# Side-chain replacements in a minibinder against a bacterial ChsH2 C-terminal OB-fold domain-containing protein

Target sequence: MGDVSGGVPPIVPFLHRDGAKPYLGGSRCEACGHVFVGERSVCAKCAARDKMKAVRLAETGKLYVYTVVKRSFPGVAVPFVDAIVDLDDGSHLKGTLEGVEPDPDHIKFNMRVKVAYREAQPVNSGGKPYLTYYFVPA

Starting binder (70 residues): QHSHRYIFEMEFAVPKSKRGRKATAQKLFDLFVERFPQVTSEEVKEKTRDIMRKAVENGNRRVSLIVEVH

The predicted pose of the binder on its target:
């Protein structure tokens, strides 16, 4: 389960806090070396069982693909950029890309990005804060 | 009960990538499905997948979708 001690709760189970600095958890297969986001017991690349070692993910990488969403369901704030990033350790991480104008003319494939962290509030004041991650240009 | 129809507008570029256009289209579709878990109809997902695939193959940067949700 997620770690609830020492701060606001993370938005996903693979986001952790170690003192003042958050980090992302991953798993490296000791059989083939591939790195995955989060915890798993079976390697999705080589099918080895019980060979996964916990690691911290790289926090830099290259933008692979993205979508600029300009219209969607009511209540969803737009525009926003969803992205998949090839992290430098070979893992693939999905997240929101911020710090760029949200249109294809300002977003380049393979651009360098880095992971950033933020404690956020829900839209309404009745919700509790949570810890999240996102990408920004490196 | 009642179905609701929503218009989605999304923009992306076709990347110059060794992974090819089919793989790119699949990853864009994966982003969509993961971002909008409210879209549960397999028919809607298949139509969306096909629209995205065709957009990537044609080099289109802008996609408009009609999404039905019950």
């Amino acid at each position: 389960m997620g770690d609830v001690s020492g701060g606001v709760p993370p938005i996903v189970p693979f986001l952790h806090r170690d003192g003042a600095k958050p980090y992302l958890g991953g798993s490296r297969c000791e059989a083939c070396g591939h790195v995955f986001v989060g915890e798993r017991s079976v390697c999705a690349k080589c099918a080895a069982r019980d060979k996964m070692k916990a690691v911290r993910l790289a926090e830099t990488g290259k933008l692979y693909v993205y979508t600029v969403v300009k219209r969607s369901f009511p209540g969803v704030a737009v525009p926003f950029v969803d992205a998949i990033v090839d992290l430098d350790d070979g893992s693939h991480l999905k997240g929101t890309l911020e710090g760029v104008e949200p249109d294809p003319d300002h977003i380049k494939f393979n651009m360098r990005v880095k992971v950033a962290y933020r404690e956020a509030q829900p839209v309404n004041s009745g919700g509790k804060p949570y810890l999240t991650y996102y990408f920004v240009p490196a | 009960q009642h179905s609701h129809r929503y218009i989605f507008e999304m923009e992306f570029a076709v990347p110059k990538s060794k992974r090819g256009r089919k793989a790119t289209a699949q990853k864009l579709f994966d982003l969509f499905v993961e971002r909008f878990p409210q879209v549960t109809s397999e028919e809607v997902k298949e139509k969306t997948r096909d629209i995205m695939r065709k957009a990537v193959e044609n080099g289109n940067r802008r996609v408009s979708l009609i999404v039905e949700v019950h």

All structures and binding outcomes described here were computed, not measured.

In the starting model, the binder's first strand paired with a target strand, with backbone hydrogen bonds from binder E9 and E11 to target K70, R71 and V68. The binder's first helix lay across the target's sheet, where binder K27, L31, E34 and R35 met a surface including target Y64, Y66, F80, D82, I84 and K94. Target loops flanked the site: F73 lay among binder Y6, F8 and F36, and F109 touched binder A13 and P15. Each variant was compared with the parent sequence, meaning the best design at that point.

## Y6P+E9H

In silico, the Y6P+E9H variant's affinity declined sharply relative to the parent sequence. Binder Y6 had rested against target F73 and P74, and binder E9 had paired with target K70 and R71. The variant could not be placed reliably. Proline lacks a backbone NH and may have disrupted the first strand, although neither replacement was tested alone.

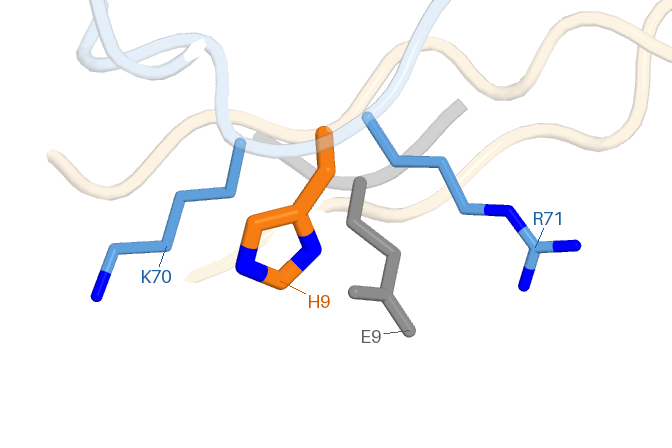
E9H overlaid on the parent pose, with the old side chain gray, the new one orange, and target K70 and R71 blue. The close-ups each come from a single predicted structure, whose polar contacts are dashed; the description keeps to bonds found in a majority of the models.

## T24L+K27L

With T24L+K27L, predicted binding to the target got better. In the first helix, T24 had only grazed target Y64 and V65, whereas L24 packed against V65. K27 had touched target Y64 and I84, whereas L27 settled among target V65, Y66, D82, A83, I84 and K94. Binder A13 also gained a backbone hydrogen bond to target Y66, while binder L31 lost target Y66 and I84. Better nonpolar packing probably explained the gain, which could not be assigned to either leucine alone. This variant became the parent sequence.

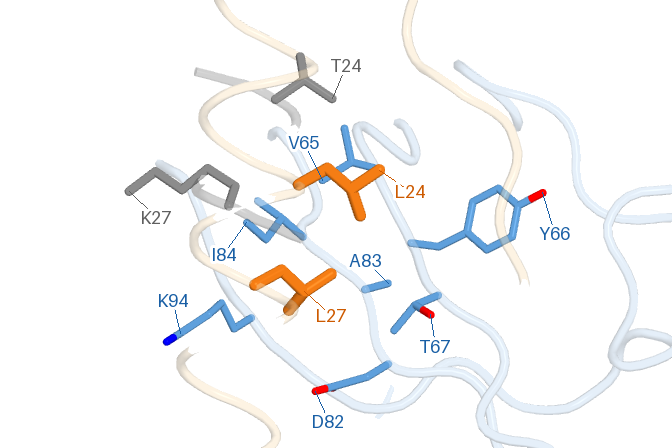
T24L+K27L, with the old binder superposed on the new pose, near target V65, Y66, A83 and I84.

## L28R

Once L28R was in the sequence, computed affinity was much lower. L28, in the first helix, had contacted target T67, and with arginine no dependable binding arrangement emerged. A long, charged side chain was probably hard to accommodate where the helix met the sheet.

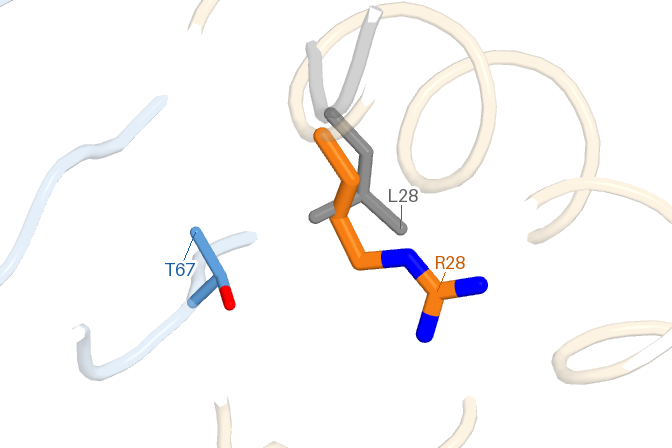
L28R beside target T67.

## R35N

The modelled interaction made by the R35N variant kept about the strength of the parent sequence. R35, at the end of the first helix, had leaned on target F80, and the shorter asparagine touched target F73 instead. Arginine's reach and charge appeared dispensable, but the replacement was not carried forward.

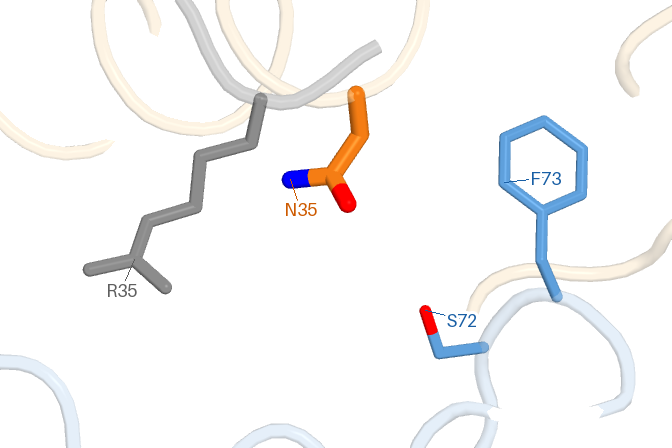
R35N, with the old binder superposed on the new pose, near target S72 and F73.

## R19E

In silico, the R19E variant's affinity was on par with the parent sequence. R19, early in the first helix, had packed against target Y64 and hydrogen-bonded to target Y64 and H92. E19 made only a backbone hydrogen bond to Y64. Tolerance of this charge reversal suggested that the arginine contacts contributed little.

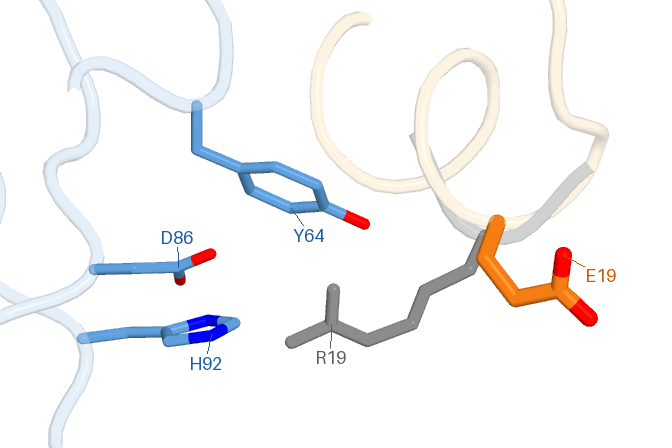
R19E with target Y64, D86 and H92.

## L27I

For L27I, predicted binding got worse. Isoleucine retained leucine's contacts with target V65, D82, A83 and I84 but lost Y66 and K94. Because the two side chains are equal in size, shape was the likely cause: isoleucine branches closer to the backbone and suits a helix somewhat less well.

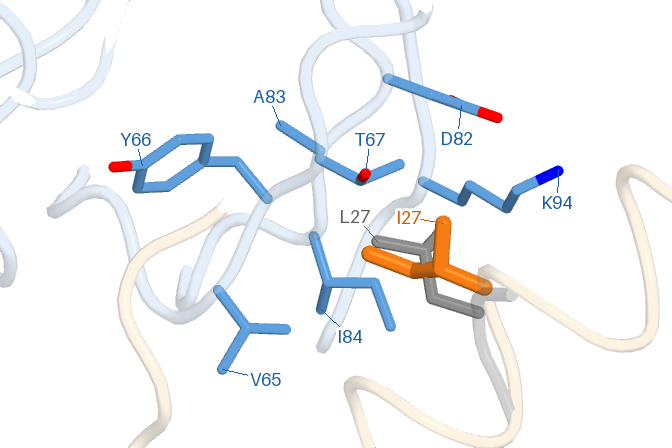
L27I among target V65, Y66, I84 and K94.

## F8W+E9T

With F8W+E9T in the first strand, expected affinity was essentially unchanged. F8 had contacted target S72 and F73, while W8 gave up F73 and added a hydrogen bond to S72. T9 no longer packed against target R71 but preserved the pairing with target K70 and R71, which relies on main-chain atoms that threonine also supplies.

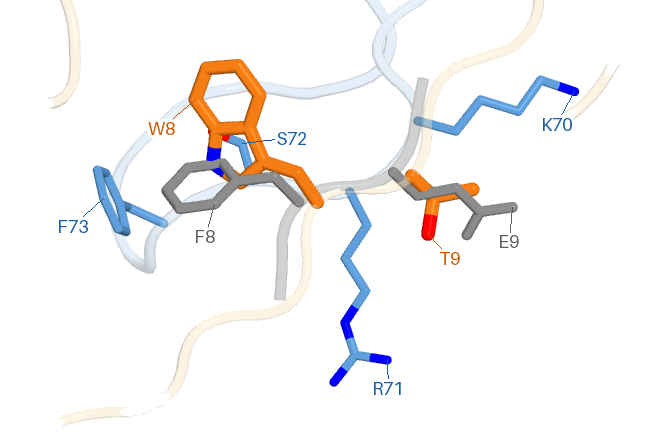
F8W+E9T alongside target K70, R71, S72 and F73.

## F8V+R19V

The F8V+R19V variant's computed interaction held roughly the strength of the parent sequence. V8 lost phenylalanine's packing against target S72 and F73 and only brushed target R71. V19 lost arginine's hydrogen bonds to target Y64 and H92 and scarcely reached Y64. Neither large side chain therefore seemed essential.

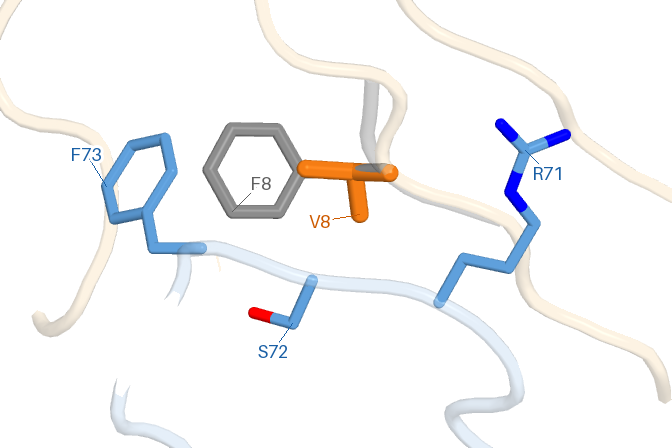
F8V near target R71, S72 and F73.

## L27F+R62Q

In silico, the affinity of L27F+R62Q fell far below that of the parent sequence. F27 kept most of leucine's neighbors, exchanging target A83 for T67, but binder G20 lost its backbone hydrogen bond to target Y64 and binder L28 left target T67. In the second strand, Q62 gave up arginine's salt bridge to target D105 and its contact with target P104. The bulky ring may have displaced the helix, although the two replacements' effects were not separated.

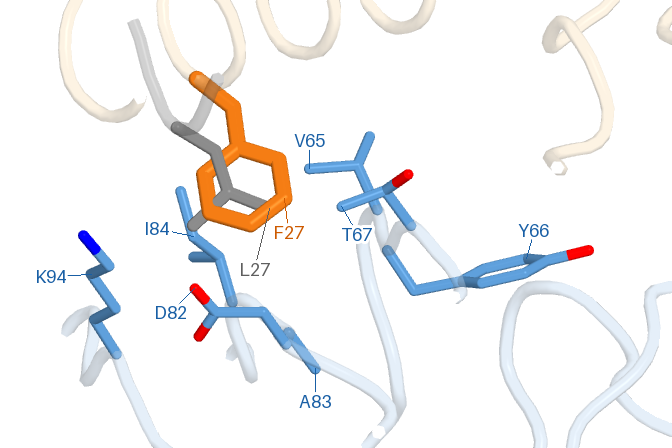
L27F among target V65, Y66, T67, A83 and I84.

## L28K+E34L

In the case of L28K+E34L, predicted binding got much worse. The parent helix had placed L28 on target T67 and joined E34 to target K94 by a salt bridge, whereas the variant yielded no trustworthy complex. The resemblance to L28R suggested that a long cationic residue was poorly tolerated at position 28, though removing the salt bridge may also have mattered.

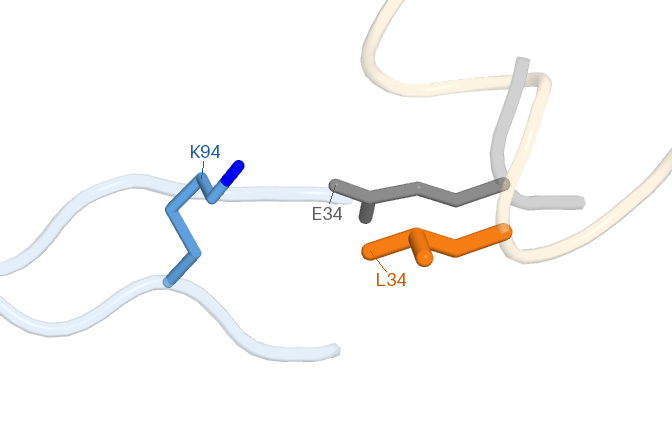
E34L overlaid on the parent pose, beside target K94.

## Y6W

Once Y6W was introduced, modelled affinity was about the same. Tryptophan lay against target F73 and P74 just as tyrosine had. Phenylalanine and proline both pack well with aromatic rings, and the larger ring apparently added nothing against this loop.

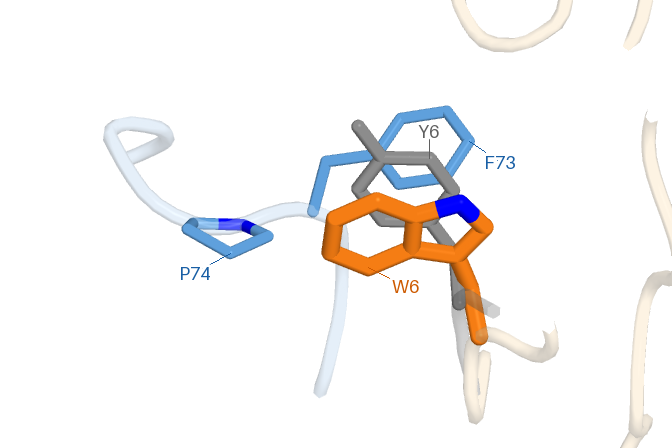
Y6W with target F73 and P74.

## E9K

The predicted interaction of the E9K variant matched the parent sequence in strength. K9 maintained the backbone pairing with target K70 and R71, although it stopped packing against K70 and binder E11 lost its salt bridge to that residue. Tolerance of a positive charge beside two basic target residues suggested that the backbone mattered most here.

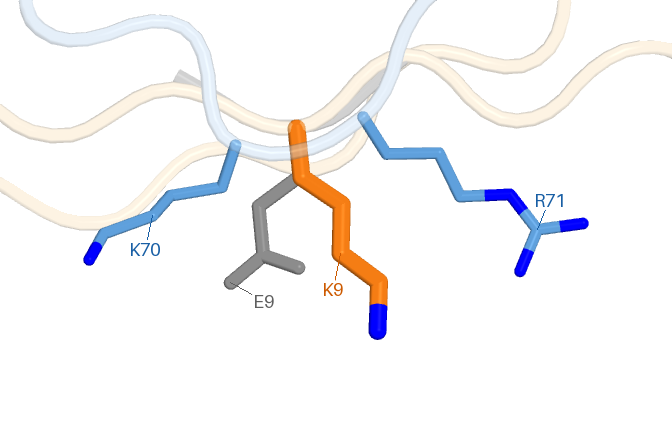
E9K beside target K70 and R71.

## A13Y+R62W

In silico, A13Y+R62W had an affinity comparable to the parent sequence. In the loop after the first strand, Y13 kept alanine's contact with target F109 but lost its packing and backbone hydrogen bond with target Y66. W62 stayed on target P104 and exchanged the salt bridge to target D105 for contact with Y66. Binder P15 lost its packing, while binder R19 gained a salt bridge to target D86. These gains and losses may have offset one another.

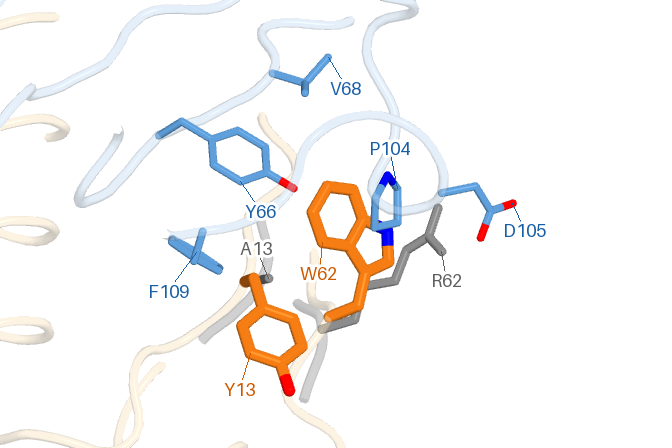
A13Y+R62W with target Y66, P104, D105 and F109.

## L31M+E34R

With L31M+E34R, predicted binding stayed about where it was. L31 had touched target F80, whereas the flexible methionine reached target T67 and V69. Reversing the charge at binder position 34 moved its salt bridge from target K94 to D82. With both charges nearby, the target apparently offered a partner for either sign.

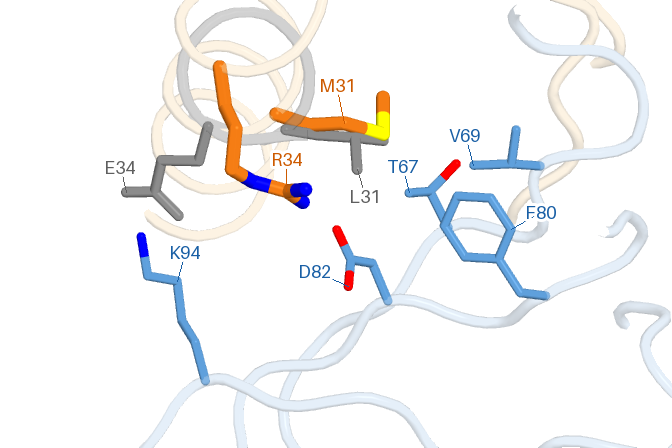
L31M+E34R facing target T67, V69, F80, D82 and K94.

## L27H

After the L27H replacement, computed affinity was far lower. Histidine formed a hydrogen bond to the backbone of target D82 but lost leucine's contacts with target V65 and K94. The backbone hydrogen bond from binder A13 to target Y66 also disappeared. The new bond probably could not repay the cost of putting a polar ring where leucine had fitted.

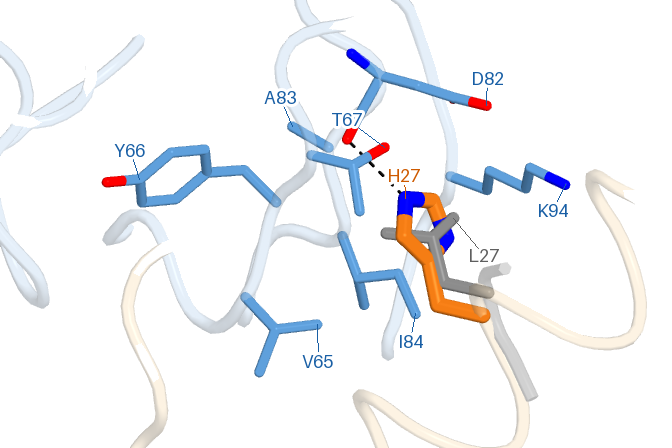
L27H among target V65, Y66, D82, I84 and K94.

## R35E

The modelled interaction made by R35E remained about as strong as that of the parent sequence. Glutamate replaced arginine's packing against target F80 with a hydrogen bond to target S72. Together with R35N, this suggested that the end of the helix accepted polar residues regardless of charge.

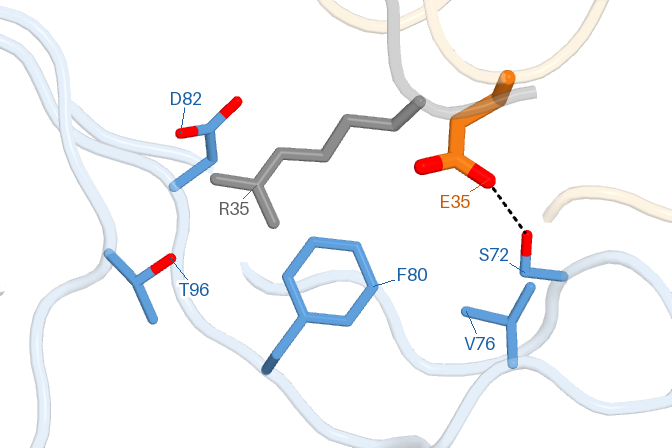
R35E near target S72, V76, F80 and D82.

## L27I+D30E

In silico, the L27I+D30E variant's affinity dropped steeply relative to the parent sequence. I27 again lost target Y66 and K94. Binder D30 had formed a salt bridge with K94, but E30 hardly reached it, and the bridge from binder E34 was lost too. Since L27I alone had cost less, D30E appeared to add a penalty in this background, perhaps because its extra methylene misplaced the charge.

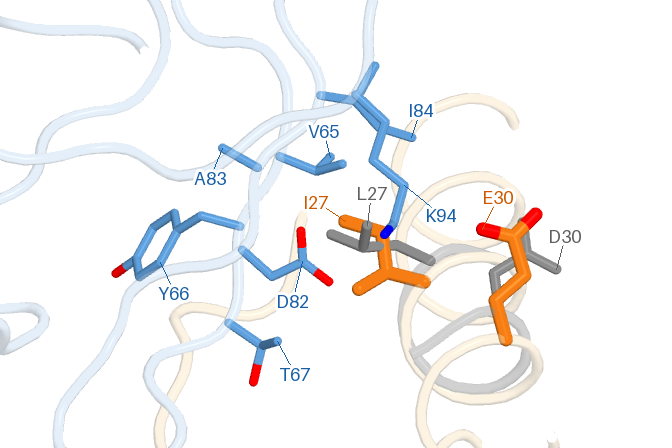
L27I+D30E with target Y66, D82, I84 and K94.

## E9K+L24I

For E9K+L24I, predicted binding got weaker. K9 retained glutamate's pairing and packing with target K70 and R71, and I24 touched target V65 as leucine had, so the contacts did not explain the decline. E9K alone had been neutral, which pointed to L24I, possibly through less favorable branching within the helix.

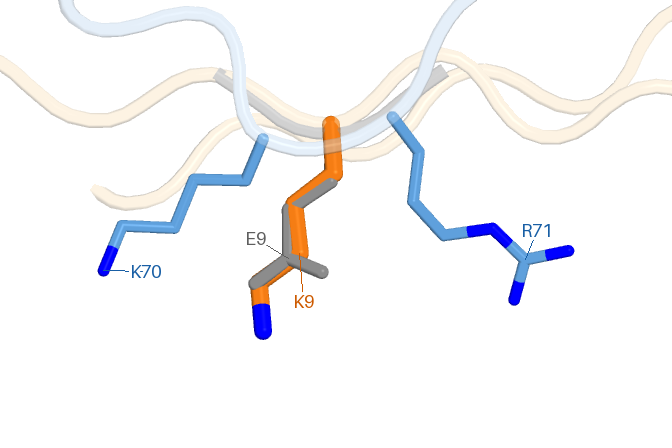
E9K, from the E9K+L24I variant, beside target K70 and R71.

## L31T

Once L31T was in the sequence, predicted affinity was much higher. Leucine had contacted target F80, whereas threonine packed against target T67 and D82 and hydrogen-bonded to D82. Binder M10 and L27 also gained contact with target T67, and binder D30 packed against target K94, although binder P15 left target V65. The smaller residue may have let the helix seat more closely while giving the aspartate a polar partner, which neither leucine nor methionine could provide. The replacement was retained.

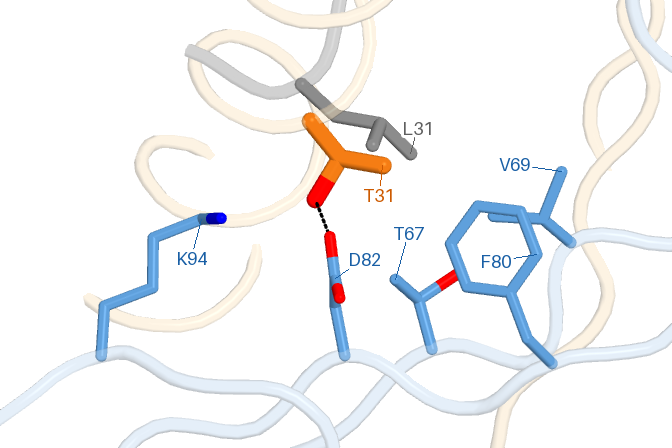
L31T facing target T67, V69, F80, D82 and K94.

## T24L+K27L+L31T and the target's preferences

The best design carried T24L+K27L+L31T. It was predicted to bind far better than the starting binder, and its interface was modelled with confidence.

Final sequence: QHSHRYIFEMEFAVPKSKRGRKALAQLLFDTFVERFPQVTSEEVKEKTRDIMRKAVENGNRRVSLIVEVH

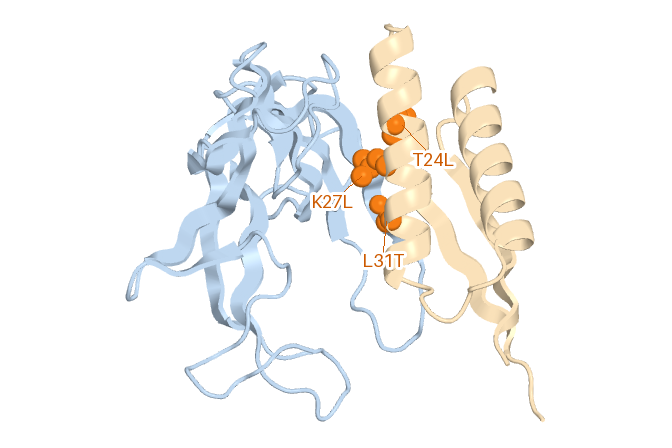
The whole final complex, with the target pale blue, the binder pale orange, and side chains differing from the start as orange spheres.

The predictions favored a helix fitted closely to the target's sheet. Leucine suited binder position 27, amid target V65, Y66, A83 and I84, supported by leucines at 24 and 28 against target V65 and T67. At binder position 31, they favored threonine, small and able to hydrogen-bond to target D82. Aspartate appeared preferable to glutamate at position 30, beside target K94.

They also favored an intact binder strand pairing with target V68, K70 and R71. Either tyrosine or tryptophan served at binder position 6, against target F73 and P74. Binder positions 8, 9, 19 and 35 each tolerated dissimilar side chains without predicted benefit.

The predictions argued against isoleucine or histidine at binder position 27 and arginine at 28. On the less direct evidence of paired replacements, they also disfavored phenylalanine at 27, lysine at 28, isoleucine at 24 and proline in the pairing strand.